User: The target is a cytoplasmic protein from a Nitrospinota bacterium: MSENATGSRPPYIPGTPEELDAVIAAPDNHEIVFENERVRVLRVTIQPGELEKEHTHKWESVFTIMSFPKLTYYNEKGEACAISEDRREGVPFWLGREGLHAVENHGDKPLEAIRVEIKD

The starting design is a 93-residue minibinder: MTEEQREALEEILELLERAKTTEDEDERDEIRDAIYDLRPYVEDDAEYQLAAIYANRPFIPAYAGRIDIYIEILELALSGDFTTEELREIADQ

A model of the two together, with the target as the first chain:
Amino acid sequence: MSENATGSRPPYIPGTPEELDAVIAAPDNHEIVFENERVRVLRVTIQPGELEKEHTHKWESVFTIMSFPKLTYYNEKGEACAISEDRREGVPFWLGREGLHAVENHGDKPLEAIRVEIKD
Amino acid sequence: MTEEQREALEEILELLERAKTTEDEDERDEIRDAIYDLRPYVEDDAEYQLAAIYANRPFIPAYAGRIDIYIEILELALSGDFTTEELREIADQ
């Protein structure tokens, strides 16, 4: 039972269509900048006022934000979810696999981040 | 497609129509959740599944003004005349 009005981040559901993967569903926001058999590295960019298209991330990741505007994370129901307050520019953090979501940039600078997806 | 699947998508359509006129935030949240809870009943029909996924999109504020598009998508899925690609193109316009 949740105590707050904000939504919960959904887990990635096995069987999610590949067409909902981040690089396919939200290609304007997820550029592959490096890939081998162990990792896929994405440059993540969301411009001021932009809402990315809904997508999933099938692999766990190390995420580093270099430009961190005000964001809202929406889950697959369309609920706003809390973003952890301990995320800071330049400090890597771990993200689990993610179910269907979309991020909106409400700030006046771009979101710029590197996401290192760990294949396995 | 089964009668159960069609009835579930029709219920989603009715819920989304109700959301257009609901002023109460708690009632809107209940509608959003009810639409989501109906997804398992349509997951075996690709067009119905996609239309049901899009039916939650208007609860994201940036999409709230486009709710009529997602109502149309539900109606088109119910018609049986549209592919998932065609429905996606309408949703992404």
């Amino acid at each position: 039972m949740s105590e707050n009005a904000t939504g919960s981040r959904p887990p990635y559901i096995p069987g999610t269509p590949e067409e909902l993967d981040a690089v396919i569903a939200a290609p304007d926001n997820h550029e592959i900048v490096f890939e081998n058999e162990r990792v896929r590295v994405l440059r993540v960019t969301i411009q001021p006022g932009e809402l990315e298209k809904e997508h999933t991330h099938k692999w766990e990741s190390v995420f580093t934000i270099m430009s961190f505007p005000k964001l809202t994370y929406y889950n697959e129901k369309g609920e706003a979810c809390a973003i952890s307050e301990d995320r800071r520019e330049g400090v890597p953090f771990w993200l689990g696999r993610e179910g269907l979501h979309a991020v909106e940039n409400h700030g006046d600078k771009p979101l710029e981040a590197i996401r290192v997806e760990i294949k396995d | 497609m089964t009668e159960e699947q069609r009835e579930a998508l029709e219920e989603i359509l009715e819920l989304l129509e109700r959301a257009k006129t609901t002023e109460d935030e708690d009632e809107r949240d209940e509608i959003r959740d009810a639409i989501y809870d109906l997804r398992p009943y349509v997951e075996d029909d690709a067009e119905y599944q996609l239309a049901a996924i899009y039916a939650n999109r208007p609860f994201i504020p940036a999409y709230a003004g486009r709710i009529d598009i997602y109502i149309e998508i539900l109606e088109l899925a119910l018609s049986g005349d549209f592919t998932t690609e065609e429905l996606r193109e309408i949703a992404d316009q």

How does it sit on the target?

Expert: All structures and binding effects here are computed predictions, not laboratory measurements. The binder's helix 2 faces a charged target loop: R32 and D33 form salt bridges with target E79 and K77, while Y36 and R39 hydrogen-bond to target E76. From helix 3, I53 rests on target L100, N56 meets target K77, and R57 pairs with target E54. The following binder loop covers target L51, Y74 and G78, and D92 in helix 5 lies against target K53.

User: Call the best design so far the reference. Take R to Q at position 32, F to W at 59, I to R at 60 and R to F at 88. Is this variant a predicted improvement or a regression?

Expert: Binder R32 pairs with target E79 and I60 rests on target Y74 and G78, while F59 grazes target K77 and G78, and R88 grazes target E19. A large predicted regression. No reliable pose emerges. Losing a salt bridge and charging a nonpolar contact may both hurt, but the changes cannot be separated.

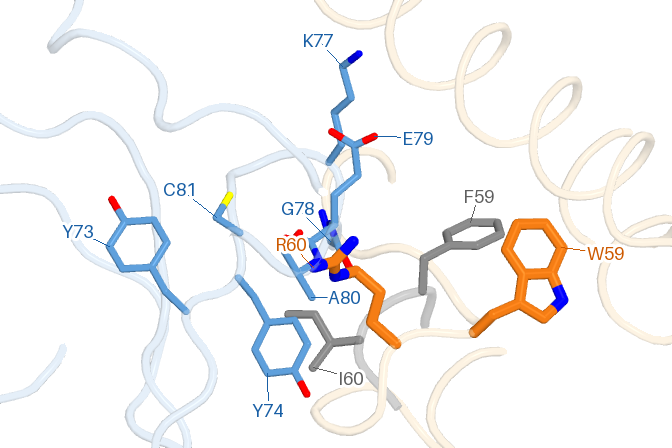
I to R at 60 and F to W at 59, overlaid on the reference pose near target Y74, K77 and G78, with old side chains gray, new ones orange and target residues blue. Only one of the repeated predictions is pictured each time, with dashes for its possible hydrogen bonds; the text counts only contacts that most of the models share.

User: What happens to affinity with D to Q at position 33?

Expert: D33 forms a salt bridge with target K77, though it also sits near the like-charged target E79. Predicted affinity falls sharply, and the binder's placement becomes uncertain. The attraction to the lysine probably outweighs any repulsion that a neutral glutamine relieves.

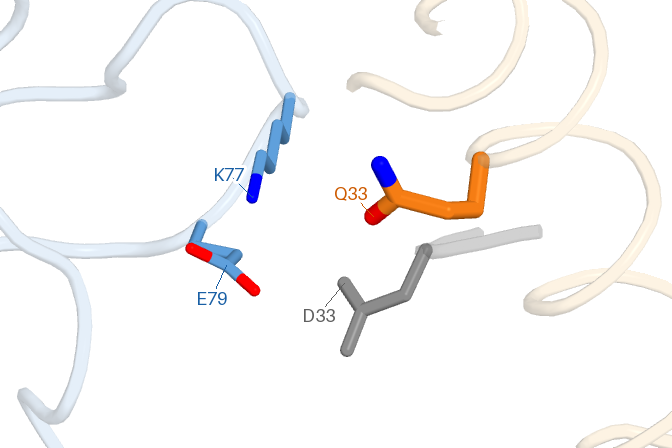
D to Q at 33, beside target K77 and E79.

User: Do R to K at position 57, I to V at 60, A to N at 62 and D to E at 92 make a better binder?

Expert: R57 pairs with target E54, I60 covers target Y74 and G78, A62 brushes target L51, and D92 meets target K53. No, the prediction is a far worse one, with no dependable pose. Three changes are conservative, which suggests that exact reach and shape matter, though any of the four could be responsible.

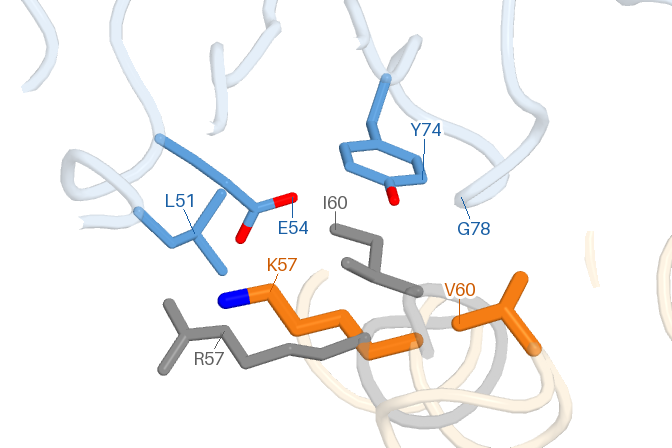
I to V at 60 and R to K at 57, overlaid on the reference pose near target E54, Y74 and G78.

User: Does E to A at position 85 improve the fit?

Expert: E85, in helix 5, makes no lasting contact with the target. Yes, predicted binding improves, and this variant becomes the reference. Alanine makes no lasting contact either, so contacts do not explain the gain. It might help by favoring the helix or by removing negative charge near an acidic target.

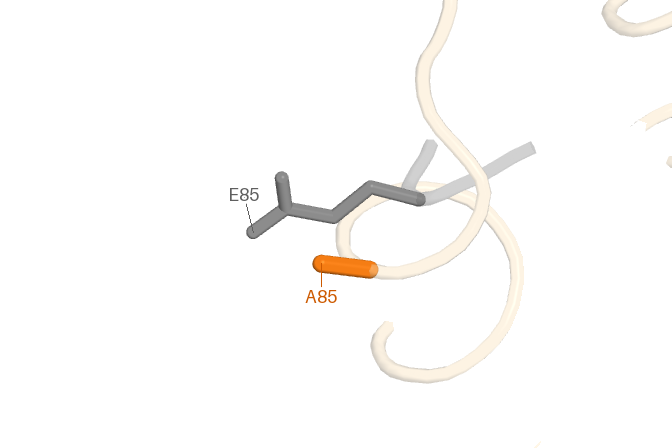
E to A at 85, with no target residue close enough to draw.

User: Is the variant with I to N at position 60 a stronger binder than this reference?

Expert: I60 reaches from the loop after helix 3 onto target Y74 and G78. No, it is predicted to be much weaker, and no clear arrangement is found. Asparagine is similar in size but polar, so it likely makes a poor partner for the tyrosine ring.

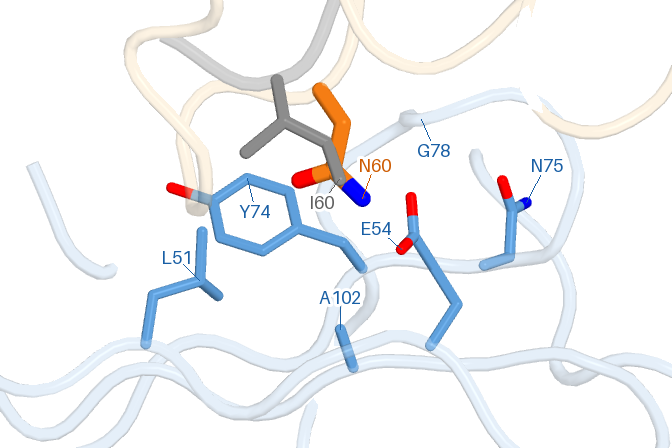
I to N at 60, overlaid on the reference pose near target Y74 and G78.

User: Would the binder lose grip with I to Q at position 53?

Expert: In the current reference, I53 only grazes target L20 and L100. Yes, its modelled grip loosens greatly, leaving no trustworthy pose. Light as the contact is, an amide beside two leucines probably gives up water without finding hydrogen bonds in return.

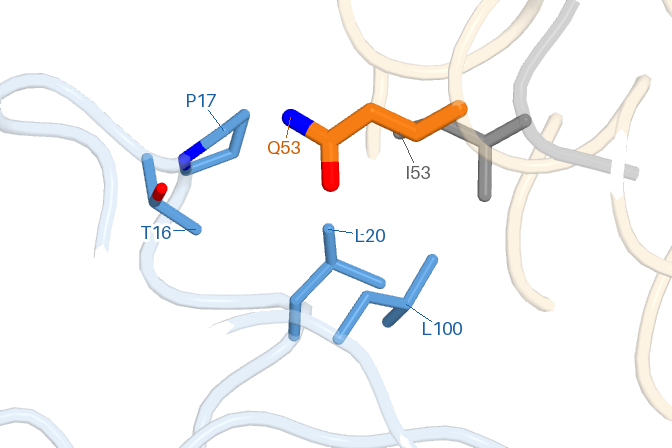
I to Q at 53, near target L20 and L100.

User: Take D to T at position 33, Y to F at 36, R to T at 39 and Q to E at 49. Improvement or regression?

Expert: D33 pairs with target K77, Y36 and R39 hydrogen-bond to target E76, and Q49 lies on target P17. A large regression is predicted, and the new contacts are uncertain. The changes remove several groups that hold the charged target loop, a plausible cause, especially as replacing D33 alone is already costly.

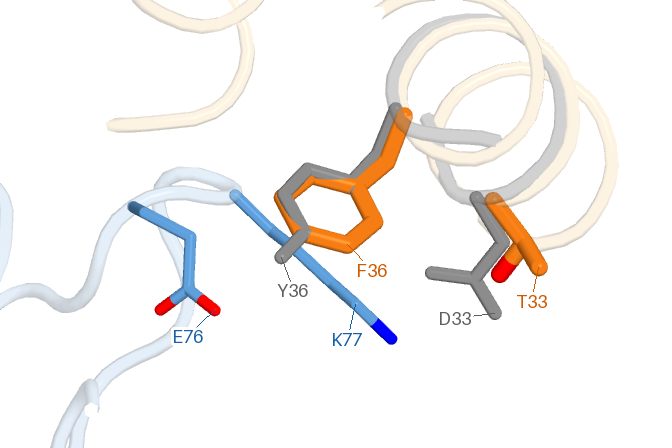
Y to F at 36 and D to T at 33, overlaid on the reference pose beside target E76 and K77.

User: How does affinity respond to R to M at position 88?

Expert: R88, in helix 5, skims target E19 and I24. Predicted affinity holds about steady, so the reference keeps arginine. Methionine settles against target E19, and binder I60 gains contact with target E54. This position seems able to do without its charge here, but the added packing brings no clear benefit.

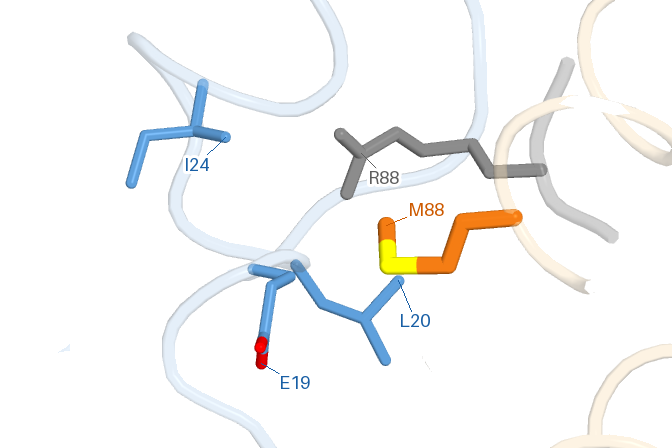
R to M at 88, near target E19, L20 and I24.

User: Does I to W at position 60 make a better binder?

Expert: The isoleucine sits on target Y74 and G78. No, a worse one is predicted. Tryptophan keeps those partners and adds target E54, K77 and A102, while binder A46, L50 and T84 pick up target P17, L20 and E19. However, binder R39 and N56 lose their hydrogen bonds to the target backbone, and N56 no longer rests on target K77. The bulky ring probably shifts the binder, trading well-placed bonds for less useful contact.

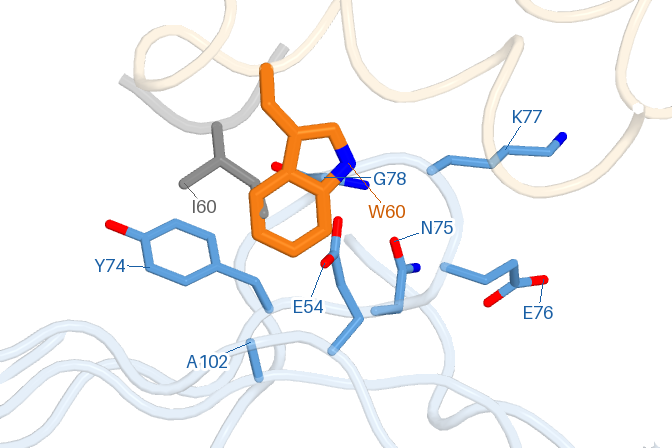
I to W at 60, among target E54, Y74, K77, G78 and A102.

User: Does N to E at position 56 improve complementarity?

Expert: N56 lies against target K77 and hydrogen-bonds to its backbone. No, computed binding worsens greatly, with no settled pose. Although glutamate can pair with lysine, target E76 and E79 are also in that loop and may repel it.

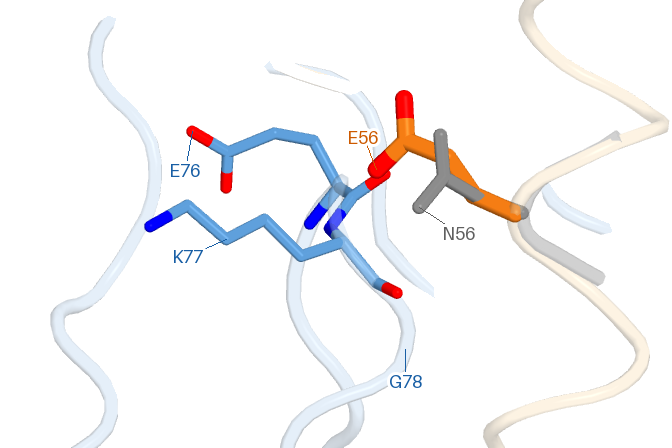
N to E at 56, overlaid on the reference pose beside target E76, K77 and G78.

User: Is the variant with F to Q at position 59 stronger than the reference?

Expert: F59, at the end of helix 3, makes only glancing contact with target K77 and G78. No, it is predicted to be far weaker and cannot be placed reliably. Such slight contacts do not explain the loss; the ring may support the binder's own structure.

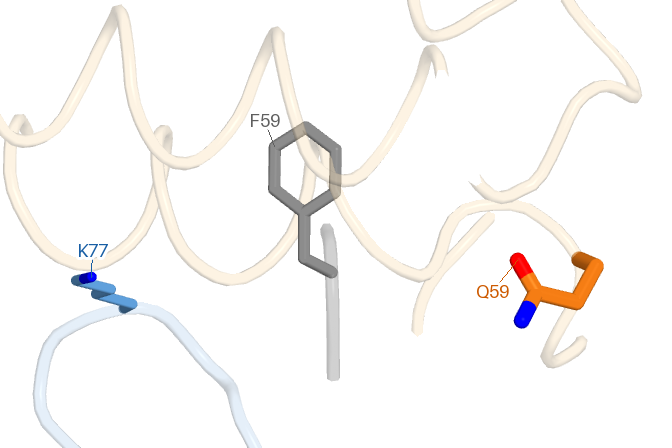
F to Q at 59, overlaid on the reference pose near target K77.

User: Would grip loosen with R to N at position 32, R to H at 39, I to L at 60 and D to S at 92?

Expert: R32 pairs with target E79, R39 bonds to the backbone of target E76, I60 covers target Y74 and G78, and D92 meets target K53. Yes, predicted grip loosens severely, and the pose is unresolved. Shorter replacements for both arginines may fail to reach the target loop, though no change is isolated.

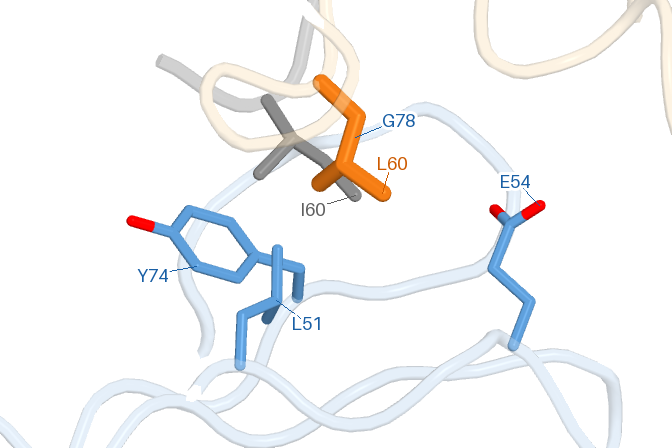
I to L at 60, near target L51, E54, Y74 and G78.

User: Is R to K at position 57, on its own, an improvement or a regression?

Expert: R57 lies along target E54 and forms a salt bridge with it. A large predicted regression, without a credible pose. Since lysine keeps the charge, the site probably depends on arginine's longer reach or its flat, hydrogen-bonding guanidinium group.

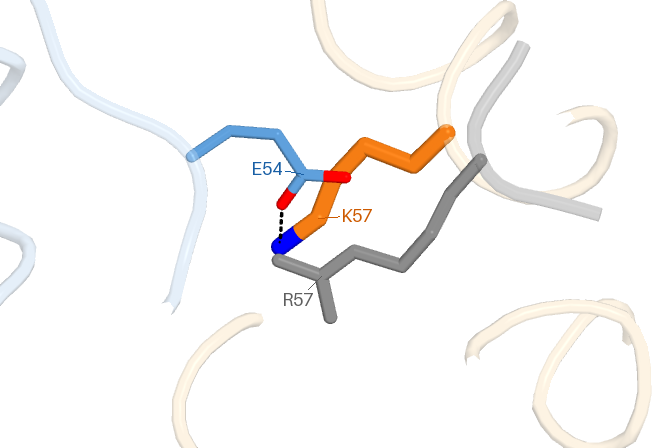
R to K at 57, beside target E54.

User: What happens to affinity with M to P at position 1, R to Q at 18, L to F at 50 and N to I at 56?

Expert: M1 and R18 have no stable target partners, L50 brushes target L20, and N56 touches target K77 and bonds to its backbone. Predicted affinity rises greatly, and all four changes join A85 in the reference. F50 spreads over target P17, E19 and L20. I56 rests on target K77 without the hydrogen bond, and binder R32 stops touching that lysine. The ring may fill a largely nonpolar patch while isoleucine suits the lysine's hydrocarbon stem, but no single change can take the credit.

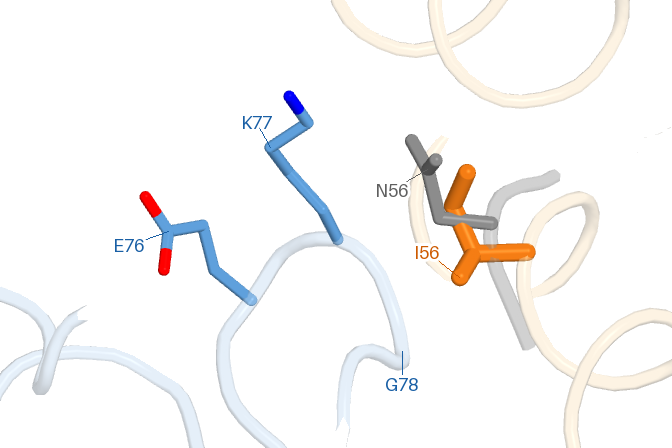
N to I at 56, beside target E76, K77 and G78.

User: Do Y to E at position 41, F to R at 50, I to V at 56 and R to D at 88 make a better binder?

Expert: Y41 has no regular target contact, F50 covers target P17, E19 and L20, I56 meets target K77, and R88 now hydrogen-bonds to the backbone of target I24. No, a much worse one is predicted, with its placement unclear. Likely contributors are a charge on the nonpolar patch and the loss of arginine's hydrogen-bond donors at 88.

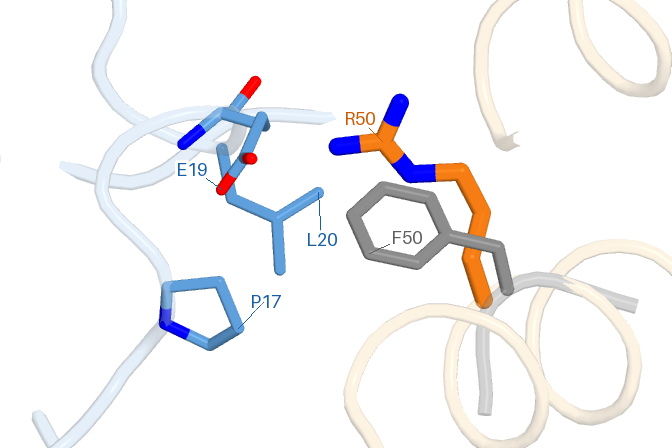
F to R at 50, overlaid on the reference pose near target P17, E19 and L20.

User: Does the fit improve with R to I at position 39, I to V at 56, F to S at 59 and R to K at 88?

Expert: R39 and R88 bond to the target backbone at E76 and I24, I56 touches target K77, and F59 now has no consistent target contact. No, modelled binding worsens drastically, and no firm pose remains. Isoleucine cannot make R39's bond, and serine may remove internal support from F59, but their shares are unknown.

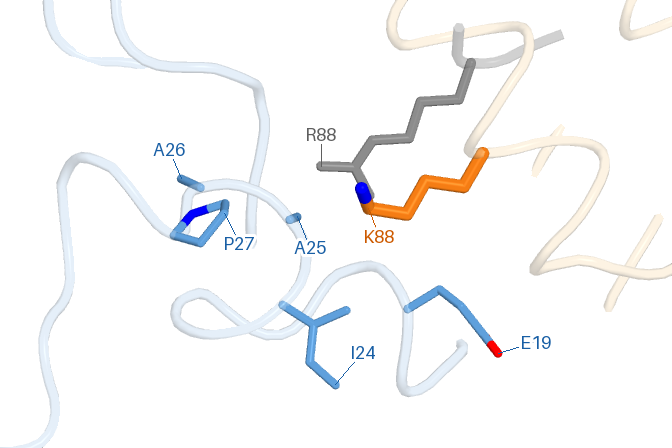
R to K at 88, near target E19, I24 and A25.

User: Does I to V at position 53 give a stronger binder than the reference?

Expert: I53 now nestles against target E54 and L100. No, a far weaker one is expected, and its contacts cannot be assigned. Valine is still nonpolar and just one carbon smaller. Together with the glutamine result, this suggests the site needs both nonpolar character and enough bulk.

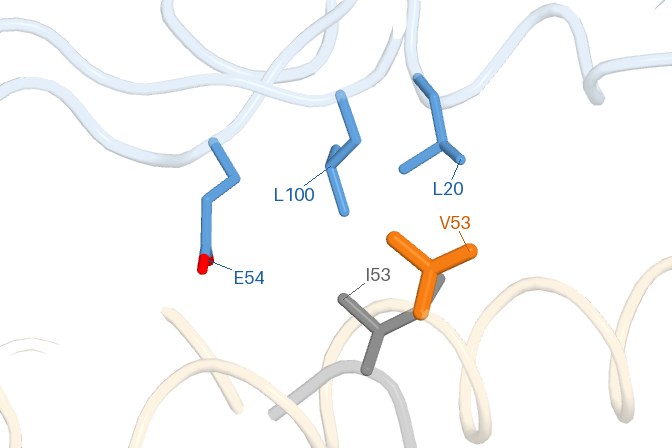
I to V at 53, among target L20, E54 and L100.

User: Would the binder lose grip with R to E at position 39?

Expert: R39 donates a hydrogen bond to the backbone of target E76. Yes, predicted grip weakens greatly, with no convincing pose. Glutamate cannot donate that bond and probably adds repulsion from the acidic target residue.

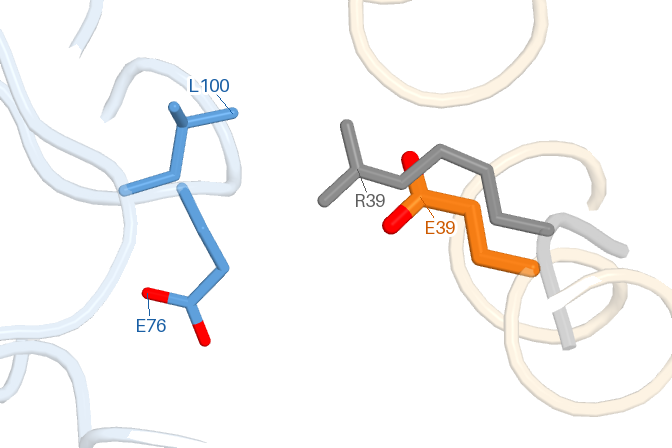
R to E at 39, near target E76 and L100.

User: Which design is best overall?

Expert: The best predicted design is: PTEEQREALEEILELLEQAKTTEDEDERDEIRDAIYDLRPYVEDDAEYQFAAIYAIRPFIPAYAGRIDIYIEILELALSGDFTTAELREIADQ

It carries M to P at position 1, R to Q at 18, L to F at 50, N to I at 56 and E to A at 85. It is predicted to bind far better than the start, with a confidently modelled interface.

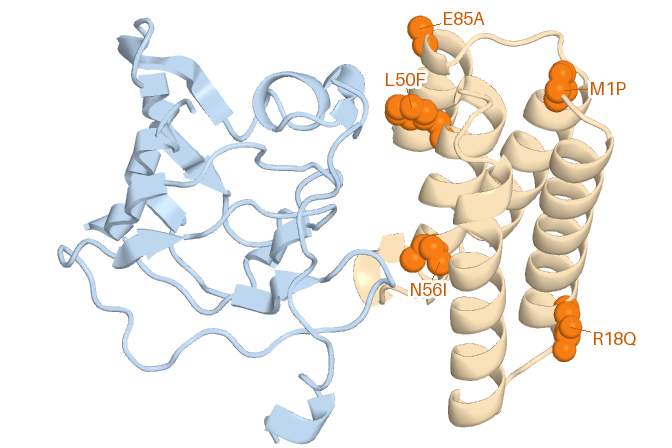
The whole final complex, with the target pale blue, the binder pale orange and side chains that differ from the start as orange spheres.

User: What does this target want from a binder?

Expert: The predictions favor precisely placed polar groups: aspartate at 33 for target K77, arginine at 39 for the backbone of target E76, and arginine at 57 for target E54. Binder R32 and Y36 also hold the charged target loop, though neither is changed alone.

They also favor closely fitted nonpolar side chains: isoleucine at 53 against target L100 and at 60 against target Y74, with phenylalanine kept at 59 despite its scant contact. Phenylalanine at 50, over target P17 and L20, and isoleucine at 56, on target K77, are favored as part of a group. Alanine at 85 helps without a steady contact.

The predictions argue against acids at 39 or 56, amides at 33, 53, 59 or 60, and tryptophan at 60. Even mild swaps, valine at 53 or lysine at 57, carry a large predicted cost.